# Reshaping a minibinder against a DUF4440 protein

Our target was a DUF4440 domain-containing protein from Flavobacteriaceae: MLDVSKEEPFVELINKQLTTKKRCVLAKNPGLPIKDSHPYIIEDGSSYRIEDIEIIKEIPLASNFTIQSVELHKGAVSGATICYVFGSITLENETYPFCVSWGRKNAIENSNWVFPQSFWQEKEYDQEFSLPEL

Our starting point was this 84-residue minibinder: MSAEERRKREFAKVYRQTRARGLSPEQIDDIFDGVDERAARAKRDGVPFEDFLDRIVAFLRRTFGLSPIVIALIIDFLRAIPFQ

Folding the sequences together gives this model.
């Protein structure tokens, strides 16, 4: 694991009040990343494939949240690197610490980082990412 | 050959094999994210390797509906890499 919260462009996201730009759901973290302080995940409707995911509630458009940190985790089996975002969201006066997988670099030689448009973005970034190796 | 070089070589092989069986790059990414997650958990919890493999078989069958042939390719890959 490597904390990249101070790297560009992530540093610009840290501790900013953000709003959701699409409908999504709050669910229990099924086991990864292993982060006891962040027991929830946020998923959009196209990614309910994890067998043990337990949906808690729907997240309306324009819901307020913050991102506190960004971390890189390398898969011990595949060697793929996942960029996780850790934050908190307030829904119905309850605060839920969450994590979300955002970026991915495949383990295949010469792969590039891919950061799809996430639920807080009006549009995806239009630049290539260059991040530390794990 | 280092353990990391062997893992990279074996992963490239199983990637090509699963692509040849019709899995998309996105499906393979999702599969191996789930495998990586379960591997990390098994190592943390001291799960014996054969029990870990049984969990992977169940995961692949239940979550992705993979055929026995594809599951066997993935299990063969897991047996071929050095588990640290």
């Amino acid at each position: 694991m490597l904390d990249v919260s101070k790297e560009e462009p992530f540093v610009e996201l840290i501790n900013k009040q953000l709003t959701t730009k699409k409908r999504c759901v709050l669910a229990k973290n099924p086991g990864l990343p292993i982060k006891d302080s962040h027991p929830y995940i946020i998923e959009d409707g196209s990614s309910y494939r994890i067998e043990d995911i337990e949906i808690i509630k729907e997240i309306p458009l324009a819901s307020n949240f913050t991102i506190q940190s960004v971390e890189l985790h390398k898969g011990a089996v595949s060697g793929a690197t996942i960029c996780y975002v850790f934050g908190s969201i307030t829904l119905e006066n309850e605060t839920y610490p969450f994590c979300v997988s955002w970026g991915r670099k495949n383990a295949i030689e010469n792969s590039n980082w891919v950061f799809p448009q996430s639920f807080w973005q009006e549009k995806e970034y239009d630049q290539e990412f260059s991040l530390p190796e794990l | 050959m280092s353990a990391e070089e062997r893992r990279k070589r074996e992963f490239a092989k199983v990637y090509r094999q699963t692509r040849a069986r019709g899995l998309s790059p996105e499906q393979i990414d999702d599969i191996f994210d789930g495998v990586d997650e379960r591997a990390a958990r098994a190592k943390r919890d001291g799960v014996p390797f054969e029990d870990f493999l049984d969990r992977i078989v169940a995961f692949l069958r239940r979550t992705f509906g993979l055929s026995p042939i594809v599951i066997a390719l993935i299990i063969d890959f897991l047996r071929a890499i050095p588990f640290q």

Let's begin with the site. The target presented a short stretch, K74, G75, A76, V77 and S78, running from a strand into a loop. Side chains from several of the binder's helices gathered around V77, while the binder's R7 and D36 hydrogen-bonded to the loop's backbone. Elsewhere, acidic binder residues paired with the target's R49 and R104, and aromatic ones lay against its A107 and I108.

Every complex here was modeled, and every binding outcome was a prediction rather than a measurement. At each step, a script made one replacement in the best design so far.

## 1. E4A

We began in helix 1, where the binder's E4, salt-bridged to the target's K74, became alanine. Swapping in E4A was predicted to leave an about equally good binder.

Alanine had no lasting contact with the target, and the binder's R7 lost its hydrogen bond to the target's S78 backbone. Meanwhile, the binder's D29 gained one to the target's N106. The salt bridge may have been worth little, or its loss may have been offset. The starting design stayed.

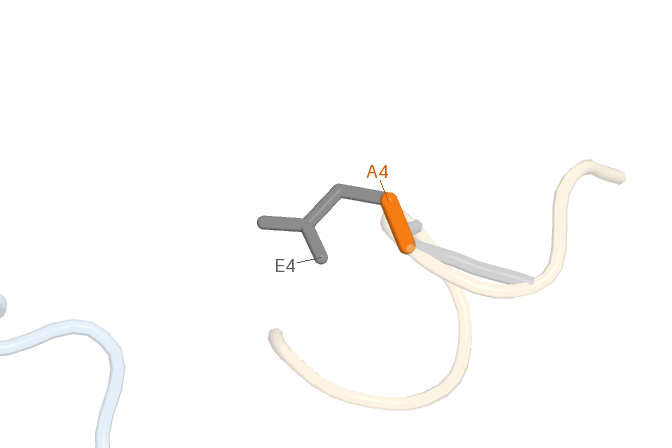
E4A, with the old side chain in gray overlaid on the new pose and the new one in orange; target residues, blue in close-ups, were too distant to draw. Here and below, any dashes link polar atoms that lie close in one sampled model; the text goes by what most predictions agree on, which may be fewer bonds.

## 2. D29E

In helix 2, the binder's D29 rested against the target's R104 and formed a salt bridge with it. The D29E variant was predicted to associate about as readily as the starting design.

Glutamate, longer by one carbon, preserved those interactions and also hydrogen-bonded to the target's N106. The extra reach brought no evident benefit, and the replacement was dropped.

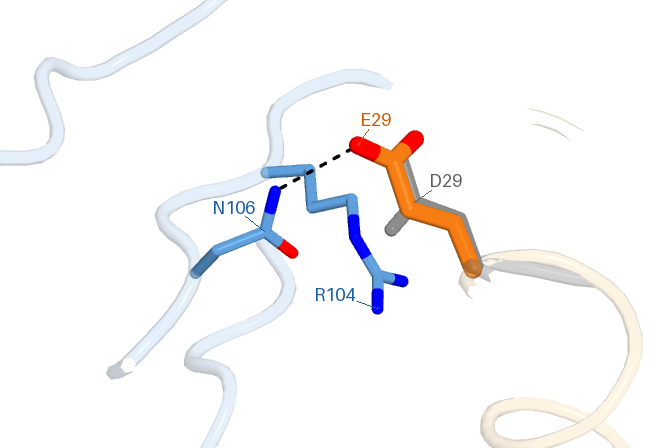
D29E beside the target's R104 and N106.

## 3. E4D

Back at the binder's E4, the partner of the target's K74, this step shortened the acid to aspartate. The computed effect on binding was roughly neutral.

D4 only grazed K74. Both alanine and aspartate had now given up the salt bridge without a clear penalty, which suggested it was dispensable, as ion pairs exposed to water often are. E4 remained.

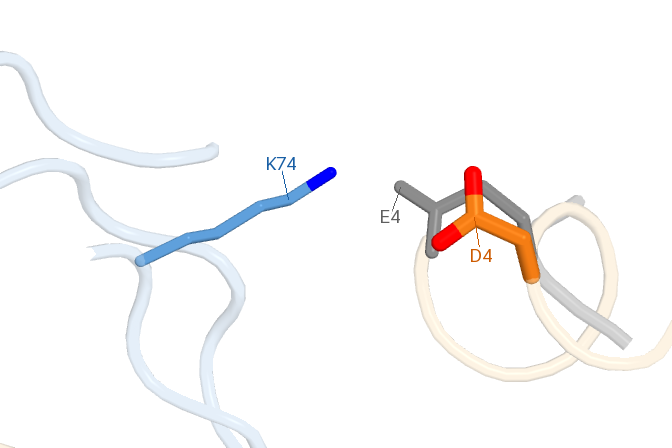
E4D with the target's K74.

## 4. A39Y

The binder's A39, in helix 2, made only glancing contact with the target's V77. Introduced here, tyrosine was a predicted improvement for binding.

Y39 lay against both A76 and V77 of the target. Its broad ring probably covered nonpolar surface that alanine's methyl group could not reach. A39Y was carried forward.

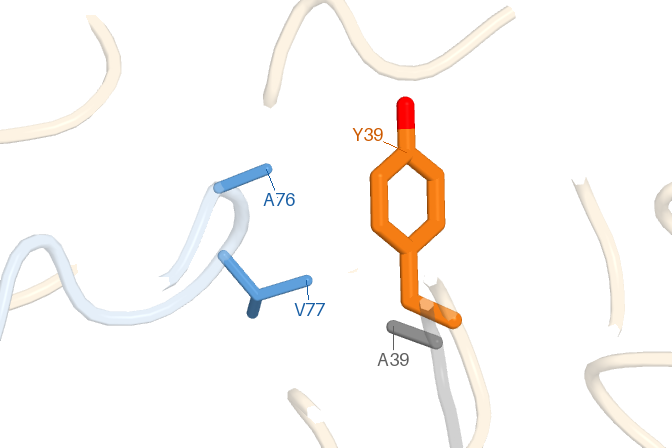
A39Y with the target's A76 and V77.

## 5. F11Y

Next, the binder's F11, which leaned on the target's S78 from helix 1, became tyrosine. This swap was expected to leave the binder about as good as the best design so far.

Y11 still met S78 and also touched the target's I108. Either ring apparently served, with little to gain from a hydroxyl, so F11 stayed.

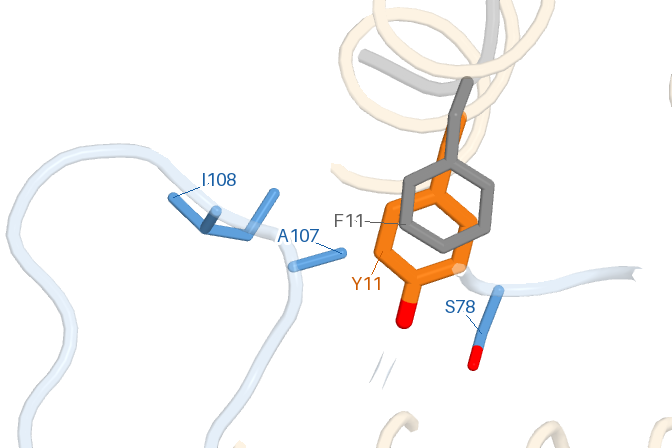
F11Y among the target's S78, A107 and I108.

## 6. F77Y

The same replacement came to helix 4, where the binder's F77 sat against the target's V77. In the model, the F77Y variant associated about as readily as the best design so far.

Tyrosine kept the packing and hydrogen-bonded to the backbone of V77, but the binder's R7 lost its own bond to that backbone. One interaction may simply have been traded for another. F77 was retained.

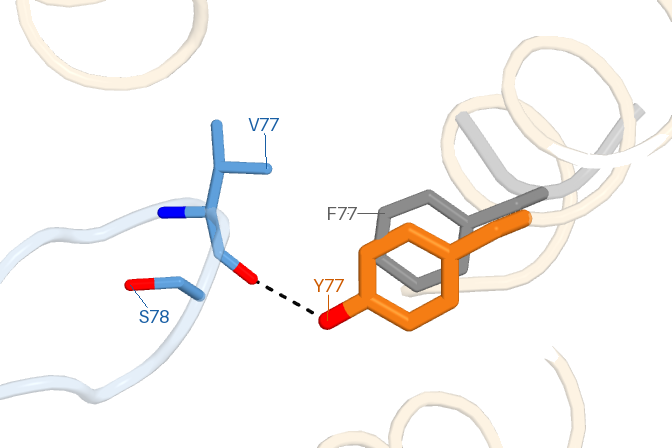
The binder's F77Y next to the target's V77 and S78.

## 7. D36E

The binder's D36, in helix 2, touched the target's G75 and V77 and hydrogen-bonded to the backbone of V77 and S78, as well as to the S78 side chain. It was lengthened to glutamate. The predicted effect on binding was strongly positive.

E36 gave up the bond to the serine side chain, but bonded to the target's backbone along A76, V77 and S78, and extended its packing to L32 and A76. Farther off, the binder's Y15 and R19 engaged the target's E109. Successive backbone NH groups can cradle a carboxylate, and the longer side chain probably settled more fully into such a cradle. D36E joined A39Y in the best design so far.

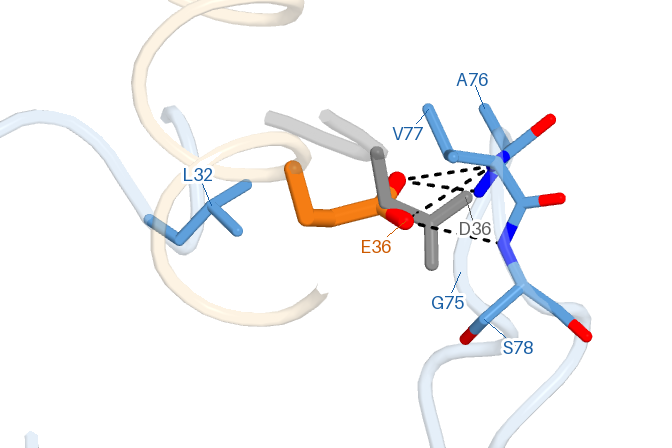
D36E with the target's L32, G75, A76, V77 and S78.

## 8. Q84N

The binder's terminal residue, Q84, had no persistent contact with the target. Shortening it to asparagine was, by prediction, a neutral change for binding.

N84 found no partner either, which likely explained the indifference. The replacement was not kept.

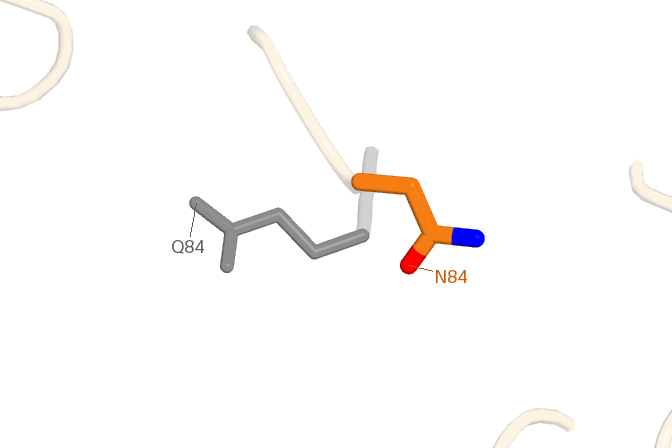
Q84N, with no target residue near enough to draw.

## 9. D29R

By now, the binder's D29 had a salt bridge to the target's R104 and a hydrogen bond to its N106. Swapping in arginine reversed the charge, and left a binder predicted to be about equally good.

R29 lost both polar interactions, yet lay against R104 despite their like charges. Arginines can stack, so that packing may have made up for the losses. D29 stayed.

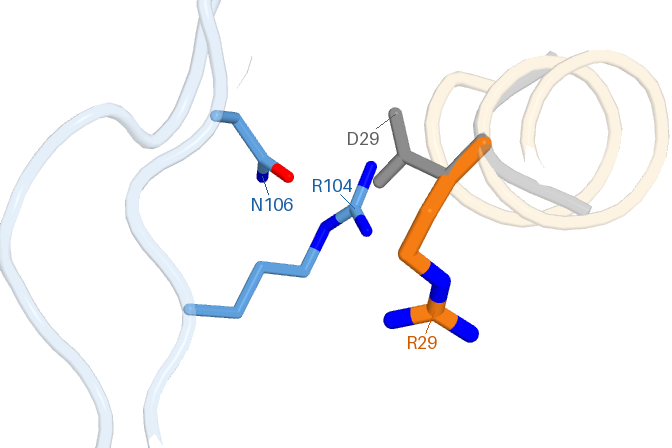
D29R alongside the target's R104 and N106.

## 10. E37R

Another acid in helix 2 became arginine: the binder's E37, which touched the target's L32 and paired with its R49. The E37R variant was predicted to associate less readily than the best design so far.

R37 found the target's E43 and S101, but sat near the positive R49. New polar contacts formed elsewhere, while the binder's V35 and A40 came away from the target's V77 and I34, respectively. Repulsion and lost packing plausibly outweighed the gains, and E37 was kept.

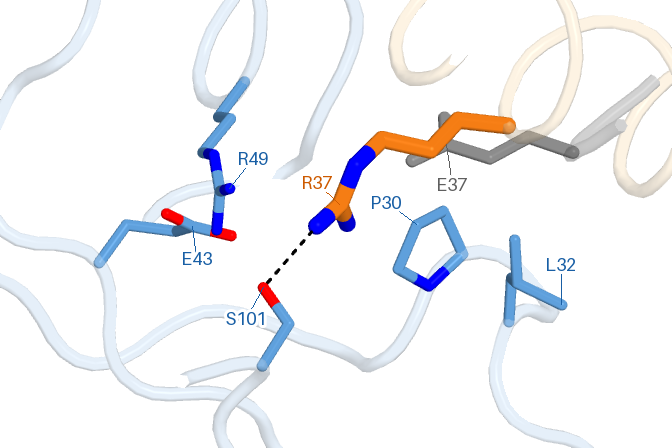
E37R with the target's P30, L32, E43, R49 and S101.

## 11. E36G

We returned to the binder's E36, bonded along the target's backbone from A76 to S78, and this time it became glycine. The computed effect on binding was strongly negative.

G36 scarcely reached the target's L32 and V77, and those hydrogen bonds vanished. Together with aspartate, this suggested that the position rewarded an acid long enough to reach well into the loop. Glycine may also have loosened the helix. E36 stayed.

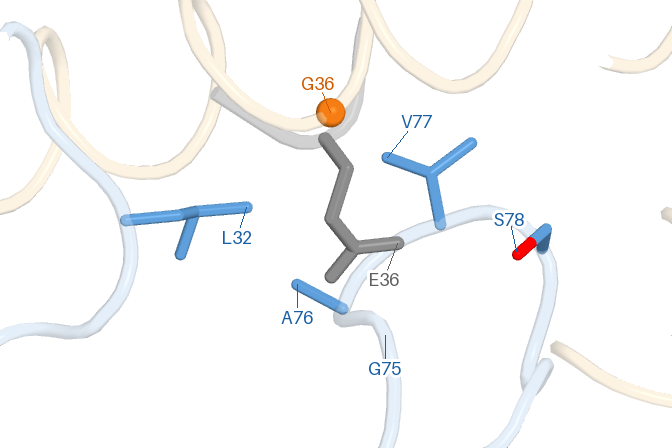
E36G with the target's L32 and its stretch from G75 to S78.

## 12. F32L

The binder's F32, in helix 2, pressed against the target's V77. Introduced in its place, leucine was a predicted setback for binding.

L32 of the binder no longer packed against V77 and merely brushed the target's S78 and R104. The binder's R7 also shifted its backbone bonding from the target's V77 and S78 to A76. Leucine is hydrophobic too, so the ring's size or shape probably mattered. F32 remained.

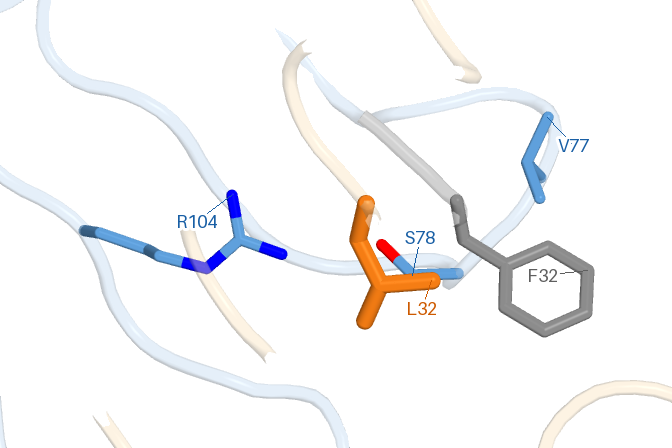
F32L near the target's V77, S78 and R104.

## 13. R7Y

The binder's R7, in helix 1, touched the target's V77 and hydrogen-bonded to the backbone of V77 and S78, though it sat near the target's positive K74. Swapping in tyrosine was predicted to leave a far weaker binder.

Y7 rested on the target's A76 and V77 without those bonds, and the binder's V35 and A40 lost their packing. Arginine's ability to donate hydrogen bonds to backbone carbonyls seemed to matter much more than relief from a nearby like charge. R7 was retained.

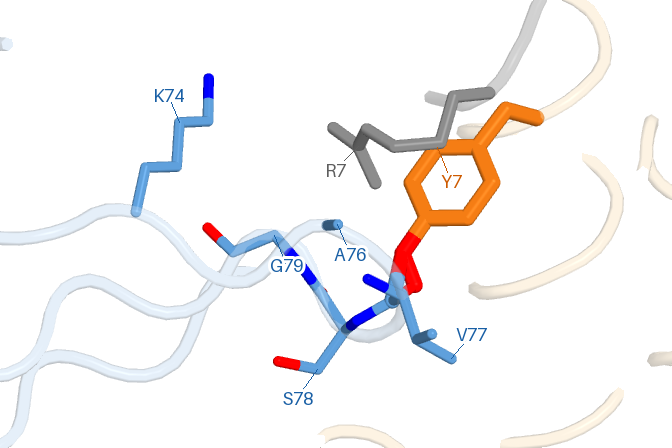
R7Y with the target's K74, A76, V77, S78 and G79.

## 14. D29S

The binder's D29, still paired with the target's R104 and N106, now became serine. This variant was expected to associate less readily than the best design so far.

S29 touched R104 without either polar interaction, and the binder's R7 and Y15 lost hydrogen bonds to the target. Losing the negative charge could not be the whole story, since arginine had been tolerated here. Perhaps serine was too small to steady this edge of the interface, but the contacts did not settle the matter. D29 stayed.

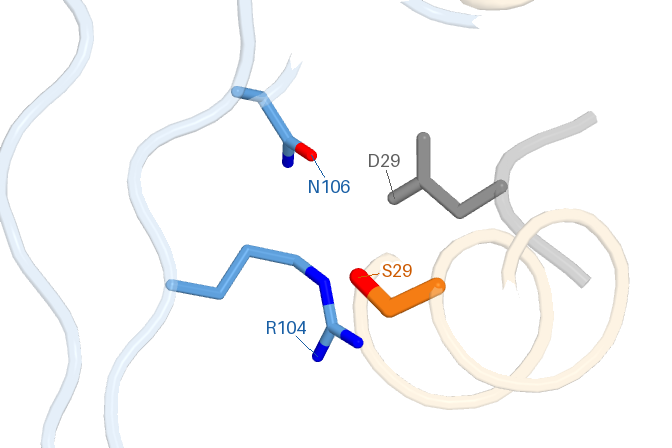
D29S beside the target's R104 and N106.

## 15. R19Y

In helix 1, the binder's R19, salt-bridged to the target's E109, was replaced by tyrosine. The modeled effect on binding was about neutral.

Y19 made no stable contact, and the binder's Y15 also let go of E109. Those peripheral interactions apparently contributed little. The replacement was not carried forward.

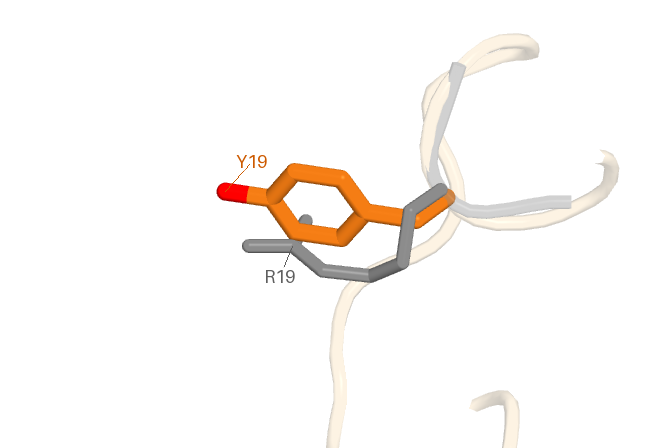
R19Y, with the old binder overlaid on the new pose and no target residue near enough to draw.

## 16. V35E

The binder's V35, in helix 2, nestled against the target's V77. Introduced here, glutamate was a large predicted setback for binding.

E35 formed a salt bridge with the target's R49 instead, and the binder shifted its pose, losing the hydrogen bond from its R7 to the V77 backbone. A charge was probably unwelcome in the nonpolar cluster around V77, and the new ion pair did not make up for the disruption. V35 stayed.

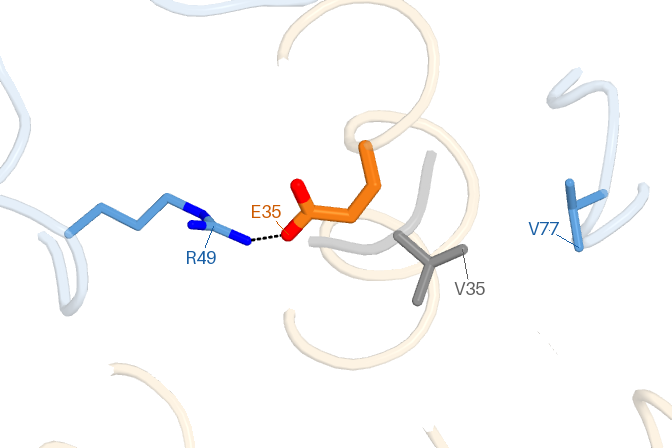
V35E with the target's R49 and V77.

## What this target wanted

The best design overall carried A39Y and D36E. It was predicted to bind far better than the start, and its interface was modeled with confidence: MSAEERRKREFAKVYRQTRARGLSPEQIDDIFDGVEERYARAKRDGVPFEDFLDRIVAFLRRTFGLSPIVIALIIDFLRAIPFQ

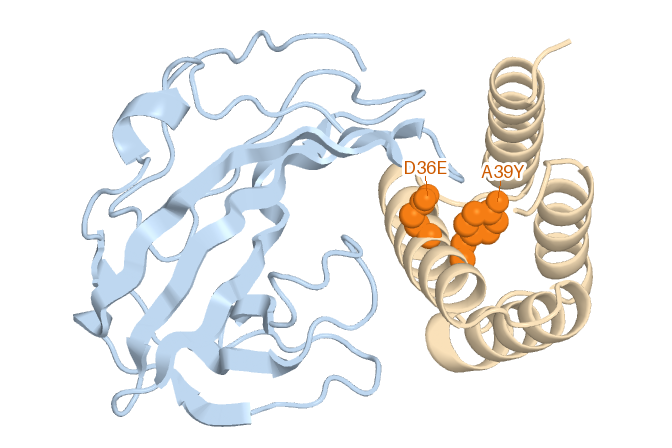
The whole final complex, with the target in pale blue, the binder in pale orange and the side chains of Y39 and E36 as orange spheres.

So what should we take away? Above all, the predictions favored a binder that gripped the target's A76 to S78 loop by both its backbone and its nonpolar side chains. For the backbone, they favored glutamate at binder position 36, with more reach than aspartate, and arginine at position 7 as a hydrogen-bond donor. Around the target's V77, they favored aromatic rings at binder positions 32 and 39 and a nonpolar valine at 35. Either phenylalanine or tyrosine served at positions 11 and 77.

Salt bridges had to be judged individually. The predictions preferred an acid to arginine at binder position 37, near the target's R49, but were largely indifferent to the ion pairs at binder positions 4 and 19. Position 29 accepted aspartate, glutamate or arginine, though serine fared worse.

The changes they disfavored most were stripping the side chain from position 36, trading the hydrogen bonds of R7 for a ring, and putting an acid at position 35, each of which disturbed the binder's hold on that one short loop.